# Recognizing a Two-Helix Surface: A Minibinder Against a TetR/AcrR Regulator Domain

## The target and the starting design

The target was the C-terminal domain of a TetR/AcrR family transcriptional regulator from *Streptococcus*. Every structure and every outcome described here was computed by a structure prediction model; none was measured in an assay.

Target sequence: MLFFSELNQIMKSHLSFYQIIAQKNAYAYLIKDFSRILEKGLGQHYLKNHSSFENRLKIRYMVNGIMGVYINWLARPENISENELIVILSEMLEHNLCILIDK

The binder was a 90-residue helical minibinder.

Starting sequence: HSSPEEEELVKGGIEMVEKAKHLSPEKFALVLNIPYSVIPHDEEFREKLAEILKGLSPERIREAIEELEEFSDSPEKRELIKFLREILKQ

In silico complex, binder last:
Amino acid sequence: MLFFSELNQIMKSHLSFYQIIAQKNAYAYLIKDFSRILEKGLGQHYLKNHSSFENRLKIRYMVNGIMGVYINWLARPENISENELIVILSEMLEHNLCILIDK
Amino acid sequence: HSSPEEEELVKGGIEMVEKAKHLSPEKFALVLNIPYSVIPHDEEFREKLAEILKGLSPERIREAIEELEEFSDSPEKRELIKFLREILKQ
Repeated sequence: MLFFSELNQIMKSHLSFYQIIAQKNAYAYLIKDFSRILEKGLGQHYLKNHSSFENRLKIRYMVNGIMGVYINWLARPENISENELIVILSEMLEHNLCILIDK
Repeated sequence: HSSPEEEELVKGGIEMVEKAKHLSPEKFALVLNIPYSVIPHDEEFREKLAEILKGLSPERIREAIEELEEFSDSPEKRELIKFLREILKQ
């Protein structure tokens, strides 16, 4: 929610940079750094003092899935607007957190 | 003279940094590293970025450097860290 909302604002406002990054393998390291920051932030927020290996894998699953969807959409938008995509990604993240990271 | 595409990138990069300067240190470092790596050597971008950075506390700049040292290594990242250290000297 709070963490994803902040990153949502960054992603939504700067589509052109993500389009450039998604199109060149030379920039793959930037996507890795971005994903790692998301994993760290979500893990710190939702796992805090109980960071099991299983829960860290679940966080990694969620982040890499969301990022994979977003990068793929940049290449093939499929008549989905950026705003519609962000709503879908936000709903997917909330759903995954609820189901996979229980208590 | 820059192409229209390059002018749009410079504008977008500056807007991105302006919006991110209030975010957590790691998010701010990420937002500095992305446009700095993508925008070709552009004097206008560097000048506008310097103006934003000089408006921040030295602690914000030091935090950004610390976060960048944890990022993937690249020539552009090393240049960005050098640029940030020059801002701290002023």

In the starting model, the binder's first two helices covered most of the site. On helix 1, M16 rested against the target's H14 and F17, while K19 hydrogen-bonded to the target's S13. On helix 2, K27 formed a salt bridge with the target's E6, L30 lay against the target's D33, F34 and I37, and V38 met the target's F17 and Y27. A later loop added F71, against the target's D33 and I37, and S72, which hydrogen-bonded to D33 and touched Y29. The site was therefore mostly greasy and aromatic, with charged and polar residues among the hydrophobic ones.

Each round below introduced one or two mutations into the parent sequence, meaning the best design up to that point.

## Round 1: N33->R and P35->A

N33->R and P35->A, and their predicted consequence for complex formation with the target: a loss. The parent sequence stayed as it was. Both positions lie on helix 2. In the parent, the binder's N33 only grazed the target's L30, while P35 sat against the target's F17. The model did not settle on a reliable placement for the double mutant, so its contacts cannot explain the result, and the two mutations cannot be told apart.

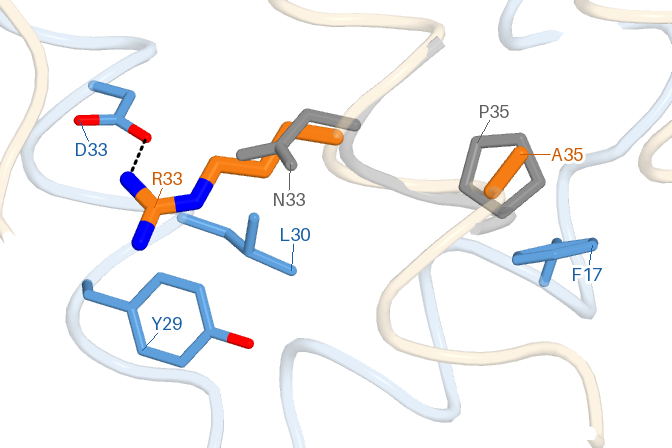
Close-up of N33->R and P35->A, with the old side chains gray, the new ones orange, and the target's F17, Y29, L30 and D33 blue. These views use one predicted model apiece and draw its polar contacts as dashes; some don't hold up in repeat predictions, and the text doesn't count them.

## Round 2: G12->M and P35->A

G12->M and P35->A, within the binding region of the binder, were predicted to favor binding to the target. Both were carried forward. On helix 1, G12 had offered only a backbone hydrogen bond to the target's H14; M12 instead laid its side chain against H14 and F17. On helix 2, A35 kept only a faint touch on F17, where the proline had made fuller contact. The binder's K27 also gained a hydrogen bond to the target's Q9. The gain may reflect the hydrophobic side chain that glycine lacked, but the pair was not separated.

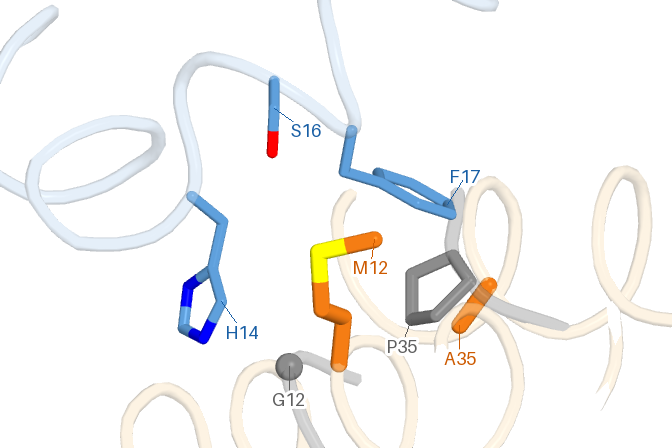
Close-up of G12->M and P35->A beside the target's H14, S16 and F17.

## Round 3: K27->V

Once K27->V was introduced, the predicted interaction between this binder and the target weakened greatly. The mutation was dropped. The binder's K27, on helix 2, had paired with the target's E6, hydrogen-bonded to Q9 and rested against I10. No trustworthy pose emerged for the valine version, so its new contacts are unknown. Valine carries no charge and cannot form the salt bridge to E6, which probably contributed to the loss.

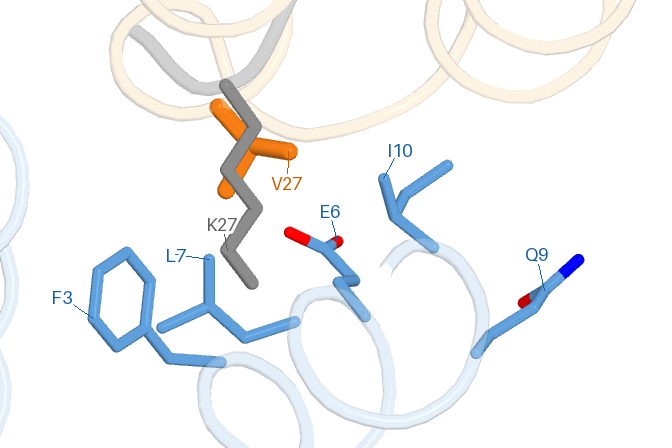
Close-up of K27->V near the target's F3, E6, L7, Q9 and I10.

## Round 4: V38->L and R85->K

Bottom line on V38->L and R85->K: much poorer predicted binding. The parent sequence was kept. At the end of helix 2, the binder's V38 touched the target's F17, I21 and Y27, and L38 touched the same three residues. Position 85, on helix 5, had no steady target contact with either side chain. The one recorded loss was the hydrogen bond from the binder's K27 to the target's Q9. These contacts do not account for so large a drop.

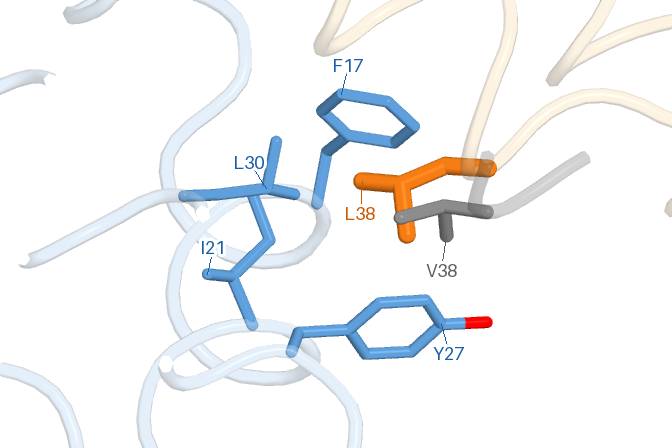
Close-up of V38->L with the target's F17, I21, Y27 and L30.

## Round 5: L23->Y and F71->V

With L23->Y and F71->V present, the binder's hold on the target was predicted to loosen considerably. Neither mutation was kept. In the loop after helix 1, L23 had touched the target's Q9, whereas Y23 met I10. In the later loop, F71 had lain against the target's D33 and I37, but V71 only brushed D33 and R36. The smaller valine plausibly left part of that area uncovered, though the change at position 23 may also have mattered.

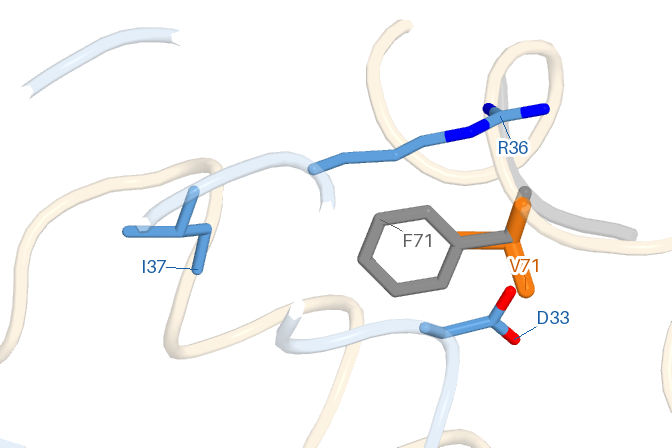
Close-up of F71->V near the target's D33, R36 and I37.

## Round 6: K27->I and N33->Q

K27->I and N33->Q, and their predicted consequence for complex formation with the target: a large loss. The parent sequence was unchanged. I27 settled against the target's F3 and L7 but gave up the lysine's salt bridge with E6 and its hydrogen bond to Q9. Q33 made firmer contact with the target's L30 than N33 had. New hydrophobic contact apparently did not compensate for the missing charge at position 27, although the effect of Q33 was not isolated.

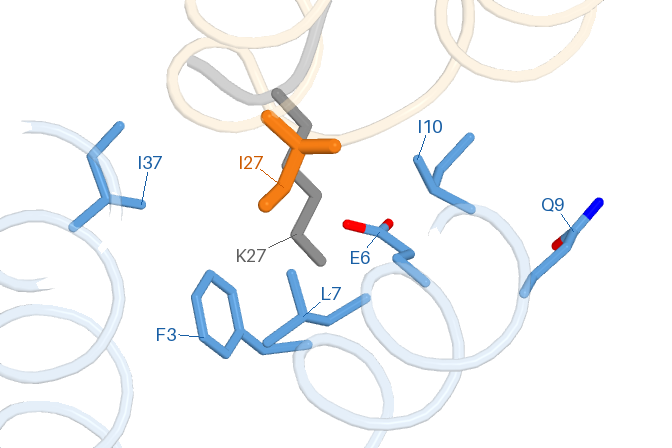
Close-up of K27->I among the target's F3, E6, L7, Q9, I10 and I37.

## Round 7: L23->F and G55->K

L23->F and G55->K, the first within the binding region of the binder and the second outside it, were predicted to favor binding to the target. Both joined the parent sequence. L23 had touched only the target's Q9; F23 reached both Q9 and I10. Position 55, on helix 3, had no steady contact with the target before or after. The broader aromatic ring offers a reasonable explanation, but an indirect effect of K55 cannot be excluded.

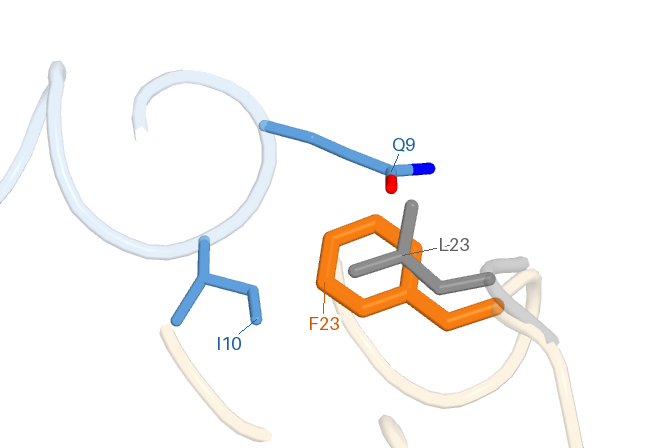
Close-up of L23->F beside the target's Q9 and I10.

## Round 8: F71->S and S72->Y

Once F71->S and S72->Y were introduced, the predicted interaction between this binder and the target weakened. The parent sequence was retained. F71 had rested against the target's D33 and I37, while S71 made only slight contact with D33 and R36. Y72 still touched the target's Y29 and kept the backbone hydrogen bond to D33, but the side-chain hydrogen bond made by S72 was gone. Serine is too small and polar to replace phenylalanine's hydrophobic surface, a likely part of the loss.

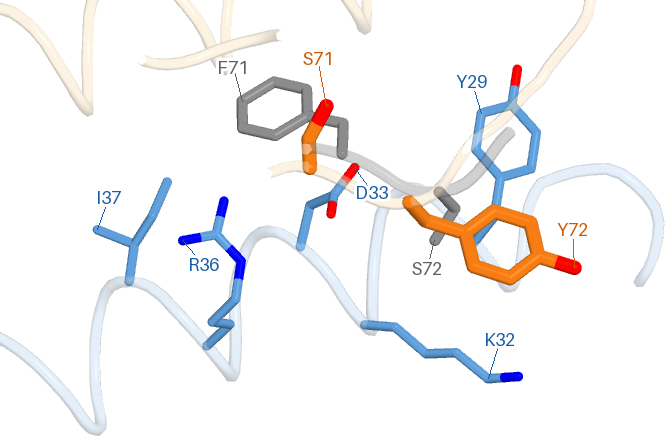
Close-up of F71->S and S72->Y with the target's Y29, K32, D33, R36 and I37.

## Round 9: K27->R and E76->Q

Bottom line on K27->R and E76->Q: much poorer predicted binding. Neither was carried forward. R27 preserved the salt bridge with the target's E6 and the contact with I10, but not the lysine's hydrogen bond to Q9. On helix 5, residue 76 remained at the margin of the target's Y29 as either glutamate or glutamine. Positive charge at position 27 was evidently not sufficient in this pairing, and the contacts leave the size of the drop largely unexplained.

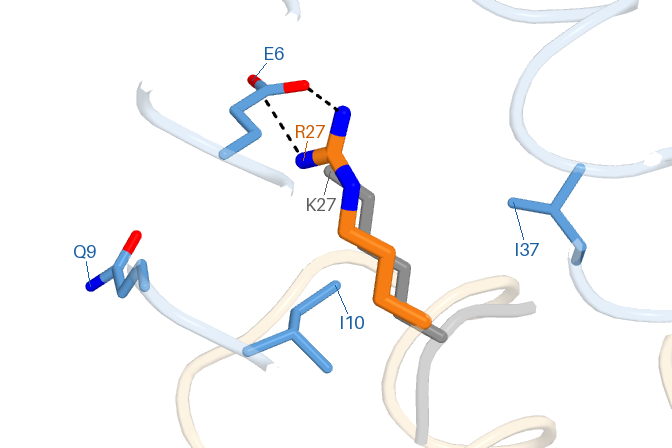
Close-up of K27->R near the target's E6, Q9, I10 and I37.

## Round 10: K27->V

With K27->V present, now in the updated parent sequence, the binder's hold on the target was predicted to loosen greatly. The lysine stayed. This time the valine could be placed: it touched the target's E6 and L7, but the salt bridge with E6 and the hydrogen bond to Q9 had disappeared. Nearby, the binder's F23 gained contact with E6, and S24 gained a backbone hydrogen bond to it. With no other mutation present, the result suggests that an uncharged side chain is a poor partner for the acidic E6.

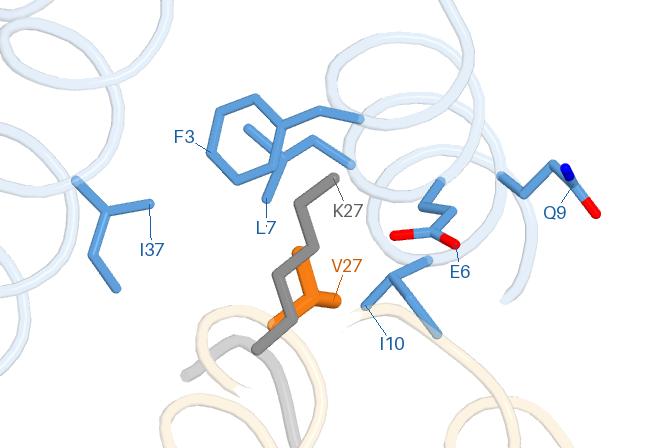
Close-up of K27->V with the target's F3, E6, L7, Q9, I10 and I37.

## Round 11: M12->G and F23->L

M12->G and F23->L, and their predicted consequence for complex formation with the target: a large loss. The parent sequence kept M12 and F23. G12 returned to a backbone hydrogen bond with the target's H14, giving up the methionine's contacts with H14 and F17. L23 still met the target's I10 but no longer Q9. Both replacements are smaller, and the lost surface probably contributed, in shares that this round cannot assign.

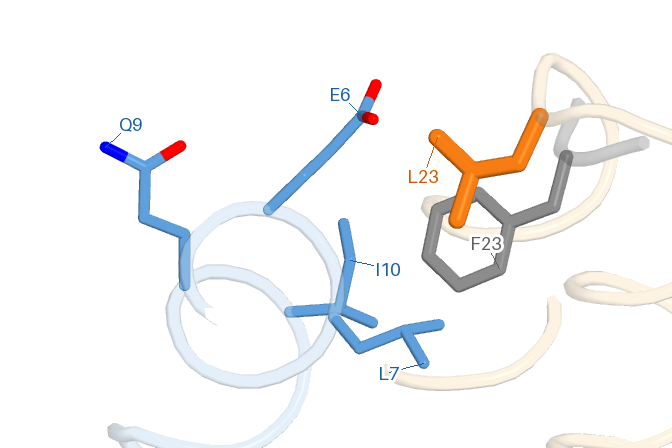
Close-up of F23->L near the target's E6, L7, Q9 and I10.

## Round 12: E26->S and K27->V

E26->S and K27->V, within the binding region of the binder, were predicted to strongly disfavor binding to the target. Both were discarded. On helix 2, E26 had formed a salt bridge with the target's K40 and lain against I37 and K40; S26 made only marginal contact with F3 and I37. V27 again lacked the salt bridge with the target's E6. Two charge pairings were thus lost together. Because K27->V alone had already fared very badly, the added effect of S26 remains unclear.

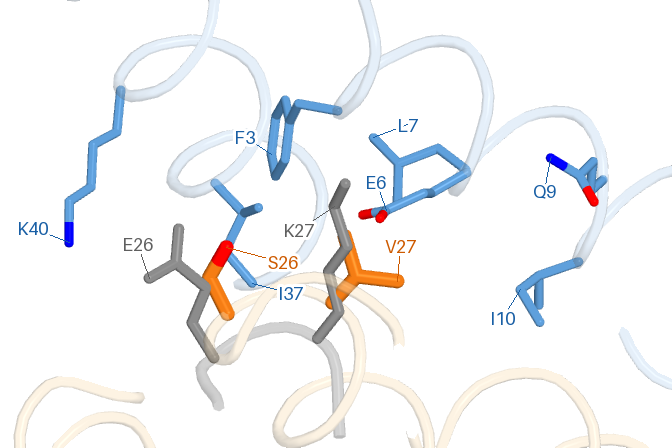
Close-up of E26->S and K27->V with the target's F3, E6, L7, Q9, I10, I37 and K40.

## Round 13: M16->I and V38->E

Once M16->I and V38->E were introduced, the predicted interaction between this binder and the target weakened greatly. The parent sequence did not change. On helix 1, I16 kept the methionine's contacts with the target's H14 and F17 but lost Y18. On helix 2, E38 stayed near the target's I21 and gained L30, but lost F17 and Y27. A charged glutamate is an unlikely match for such a hydrophobic patch, although I16 may share responsibility.

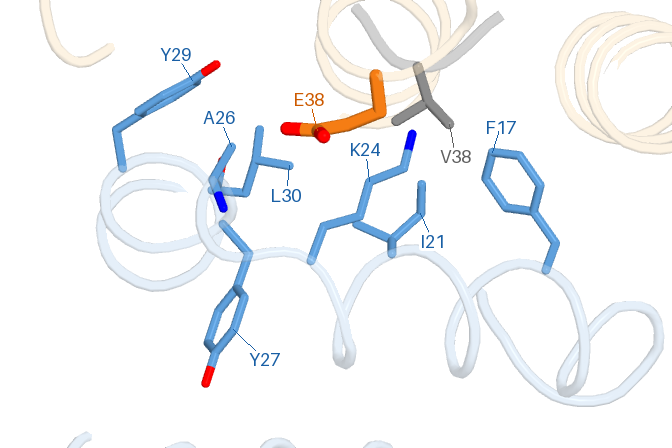
Close-up of V38->E among the target's F17, I21, K24, A26, Y27, Y29 and L30.

## Round 14: I34->Q

Bottom line on I34->Q: improved predicted binding. The mutation was carried forward. On helix 2, I34 had touched the target's F17, Y18 and L30. Q34 kept F17 and Y18, exchanged L30 for I21, and added a hydrogen bond to Y18. Glutamine's polar amide can form such a bond where isoleucine's side chain cannot, which probably helped. As the only mutation in the round, it can be linked directly to the gain, although neighboring contacts also shifted.

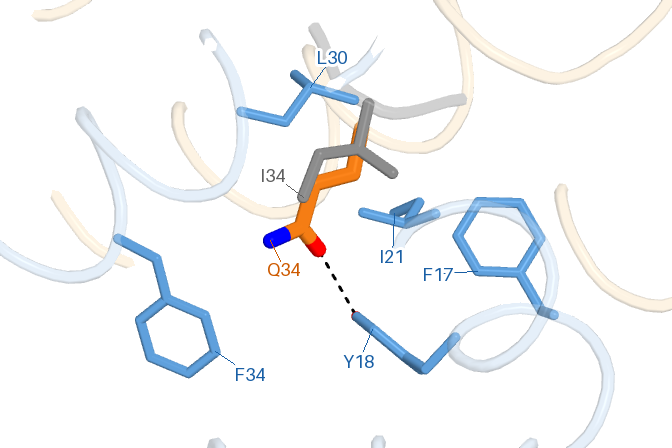
Close-up of I34->Q beside the target's F17, Y18, I21, L30 and F34.

## Round 15: M16->L and K27->V

With M16->L and K27->V present, the binder's hold on the target was predicted to loosen. Neither was kept. L16 retained the methionine's contacts with the target's I10, H14 and F17 but lost Y18. V27 touched F3, E6 and L7, without the lysine's salt bridge to E6 or its hydrogen bond to the backbone of F3. The missing charge at position 27 is again a plausible cause, while the effect of L16 is unresolved.

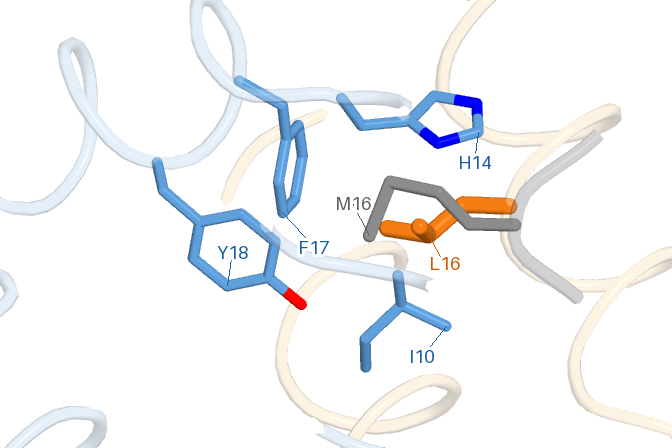
Close-up of M16->L with the target's I10, H14, F17 and Y18.

## Round 16: M16->Y and L30->M

M16->Y and L30->M, and their predicted consequence for complex formation with the target: a large loss. The parent sequence was unchanged. Y16 gained hydrogen bonds to the target's Y18 and to the backbone of I10, and still touched H14, F17 and Y18. On helix 2, M30 kept the target's F34 and I37 and gained I10, but lost L7 and D33. The new hydrogen bonds did not bring a predicted benefit overall, and the contacts do not show which mutation did the harm.

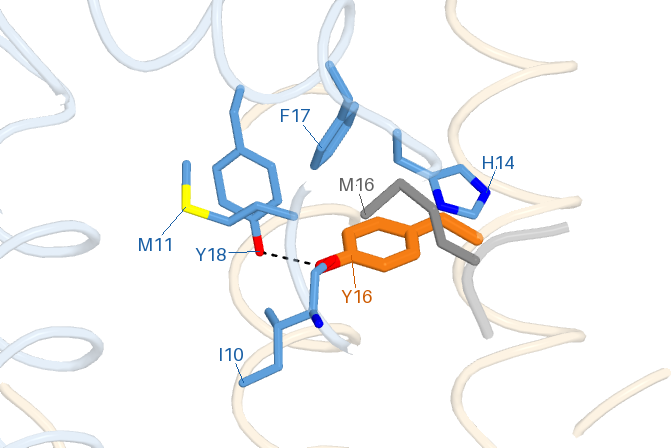
Close-up of M16->Y near the target's I10, M11, H14, F17 and Y18.

## Round 17: E15->S and F23->Y

E15->S and F23->Y, within the binding region of the binder, were predicted to have a neutral influence on binding to the target. They were not adopted. On helix 1, E15 had grazed the target's H14, whereas S15 hydrogen-bonded to it. F23 had touched E6 and I10; Y23 touched Q9 and hydrogen-bonded to its backbone. Losses nearby, including contacts from the binder's M16 and K19 to I10, may have offset these gains.

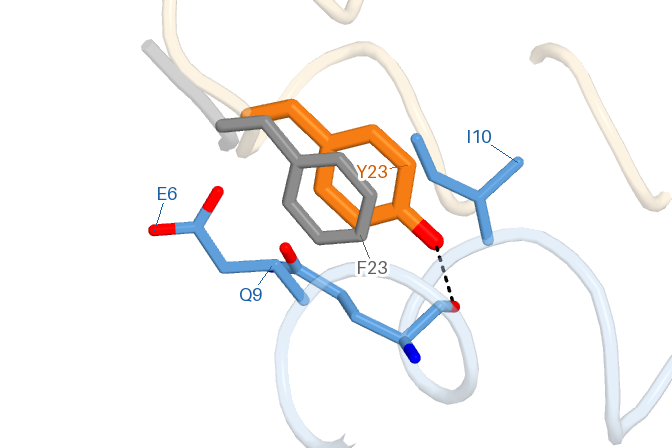
Close-up of F23->Y with the target's E6, Q9 and I10.

## Round 18: L30->W and F71->M

Once L30->W and F71->M were introduced, the predicted interaction between this binder and the target weakened greatly. The parent sequence stood. W30 kept all the leucine's contacts, with the target's L7, D33, F34 and I37, and added a hydrogen bond to the backbone of the target's L30. M71 kept D33 but lost I37. Tryptophan's bulk may have been hard to accommodate, but the contacts do not prove it, and M71 could also have contributed.

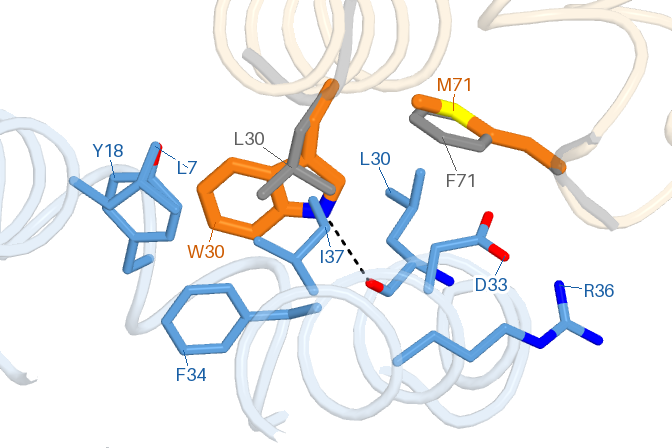
Close-up of L30->W and F71->M among the target's L7, Y18, L30, D33, F34, R36 and I37.

## The final design

The best design was the parent sequence left after round 14, carrying G12->M, L23->F, I34->Q, P35->A and G55->K. It was predicted to bind far better than the starting design, and the model was confident in its interface.

Final sequence: HSSPEEEELVKMGIEMVEKAKHFSPEKFALVLNQAYSVIPHDEEFREKLAEILKKLSPERIREAIEELEEFSDSPEKRELIKFLREILKQ

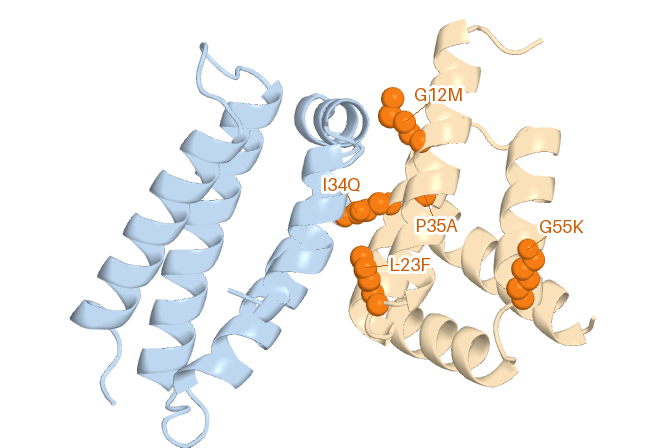
The whole final complex, with the target pale blue, the binder pale orange, and side chains that differ from the start shown as orange spheres.

## What this target wants from a binder

The predictions favored a hydrophobic binder face with a few well-placed polar and charged groups. The clearest requirement was lysine at binder position 27, facing the target's E6. Valine alone failed badly there twice, and every other replacement tried also lost ground, though always alongside a second mutation. Arginine's failure, paired with E76->Q, hinted that charge alone may not be enough.

Glutamine at position 34 was the clearest single gain, joining contact with the target's F17 to a hydrogen bond with Y18. Methionine at position 12 and phenylalanine at position 23 were also favored, but each arrived with a partner, and their joint reversal was predicted to be costly. Tyrosine at 23 remained unsettled: it accompanied one large loss and one neutral result.

Around the target's F17, I21, Y27, F34 and I37, the safer choices were the existing methionine at 16, leucine at 30, valine at 38 and phenylalanine at 71. Every replacement tried at these positions coincided with a predicted loss, but always in a pair, so none is proven harmful by itself. Serine at 72, bonded to the target's D33, and glutamate at 26, paired with K40, also merit keeping, with the same reservation.

The predictions advise against removing the charge at 27, and more tentatively against placing a charge at 38 or shrinking the side chain at 71. They also caution against counting contacts: several mutations preserved or added them and were still predicted to bind worse.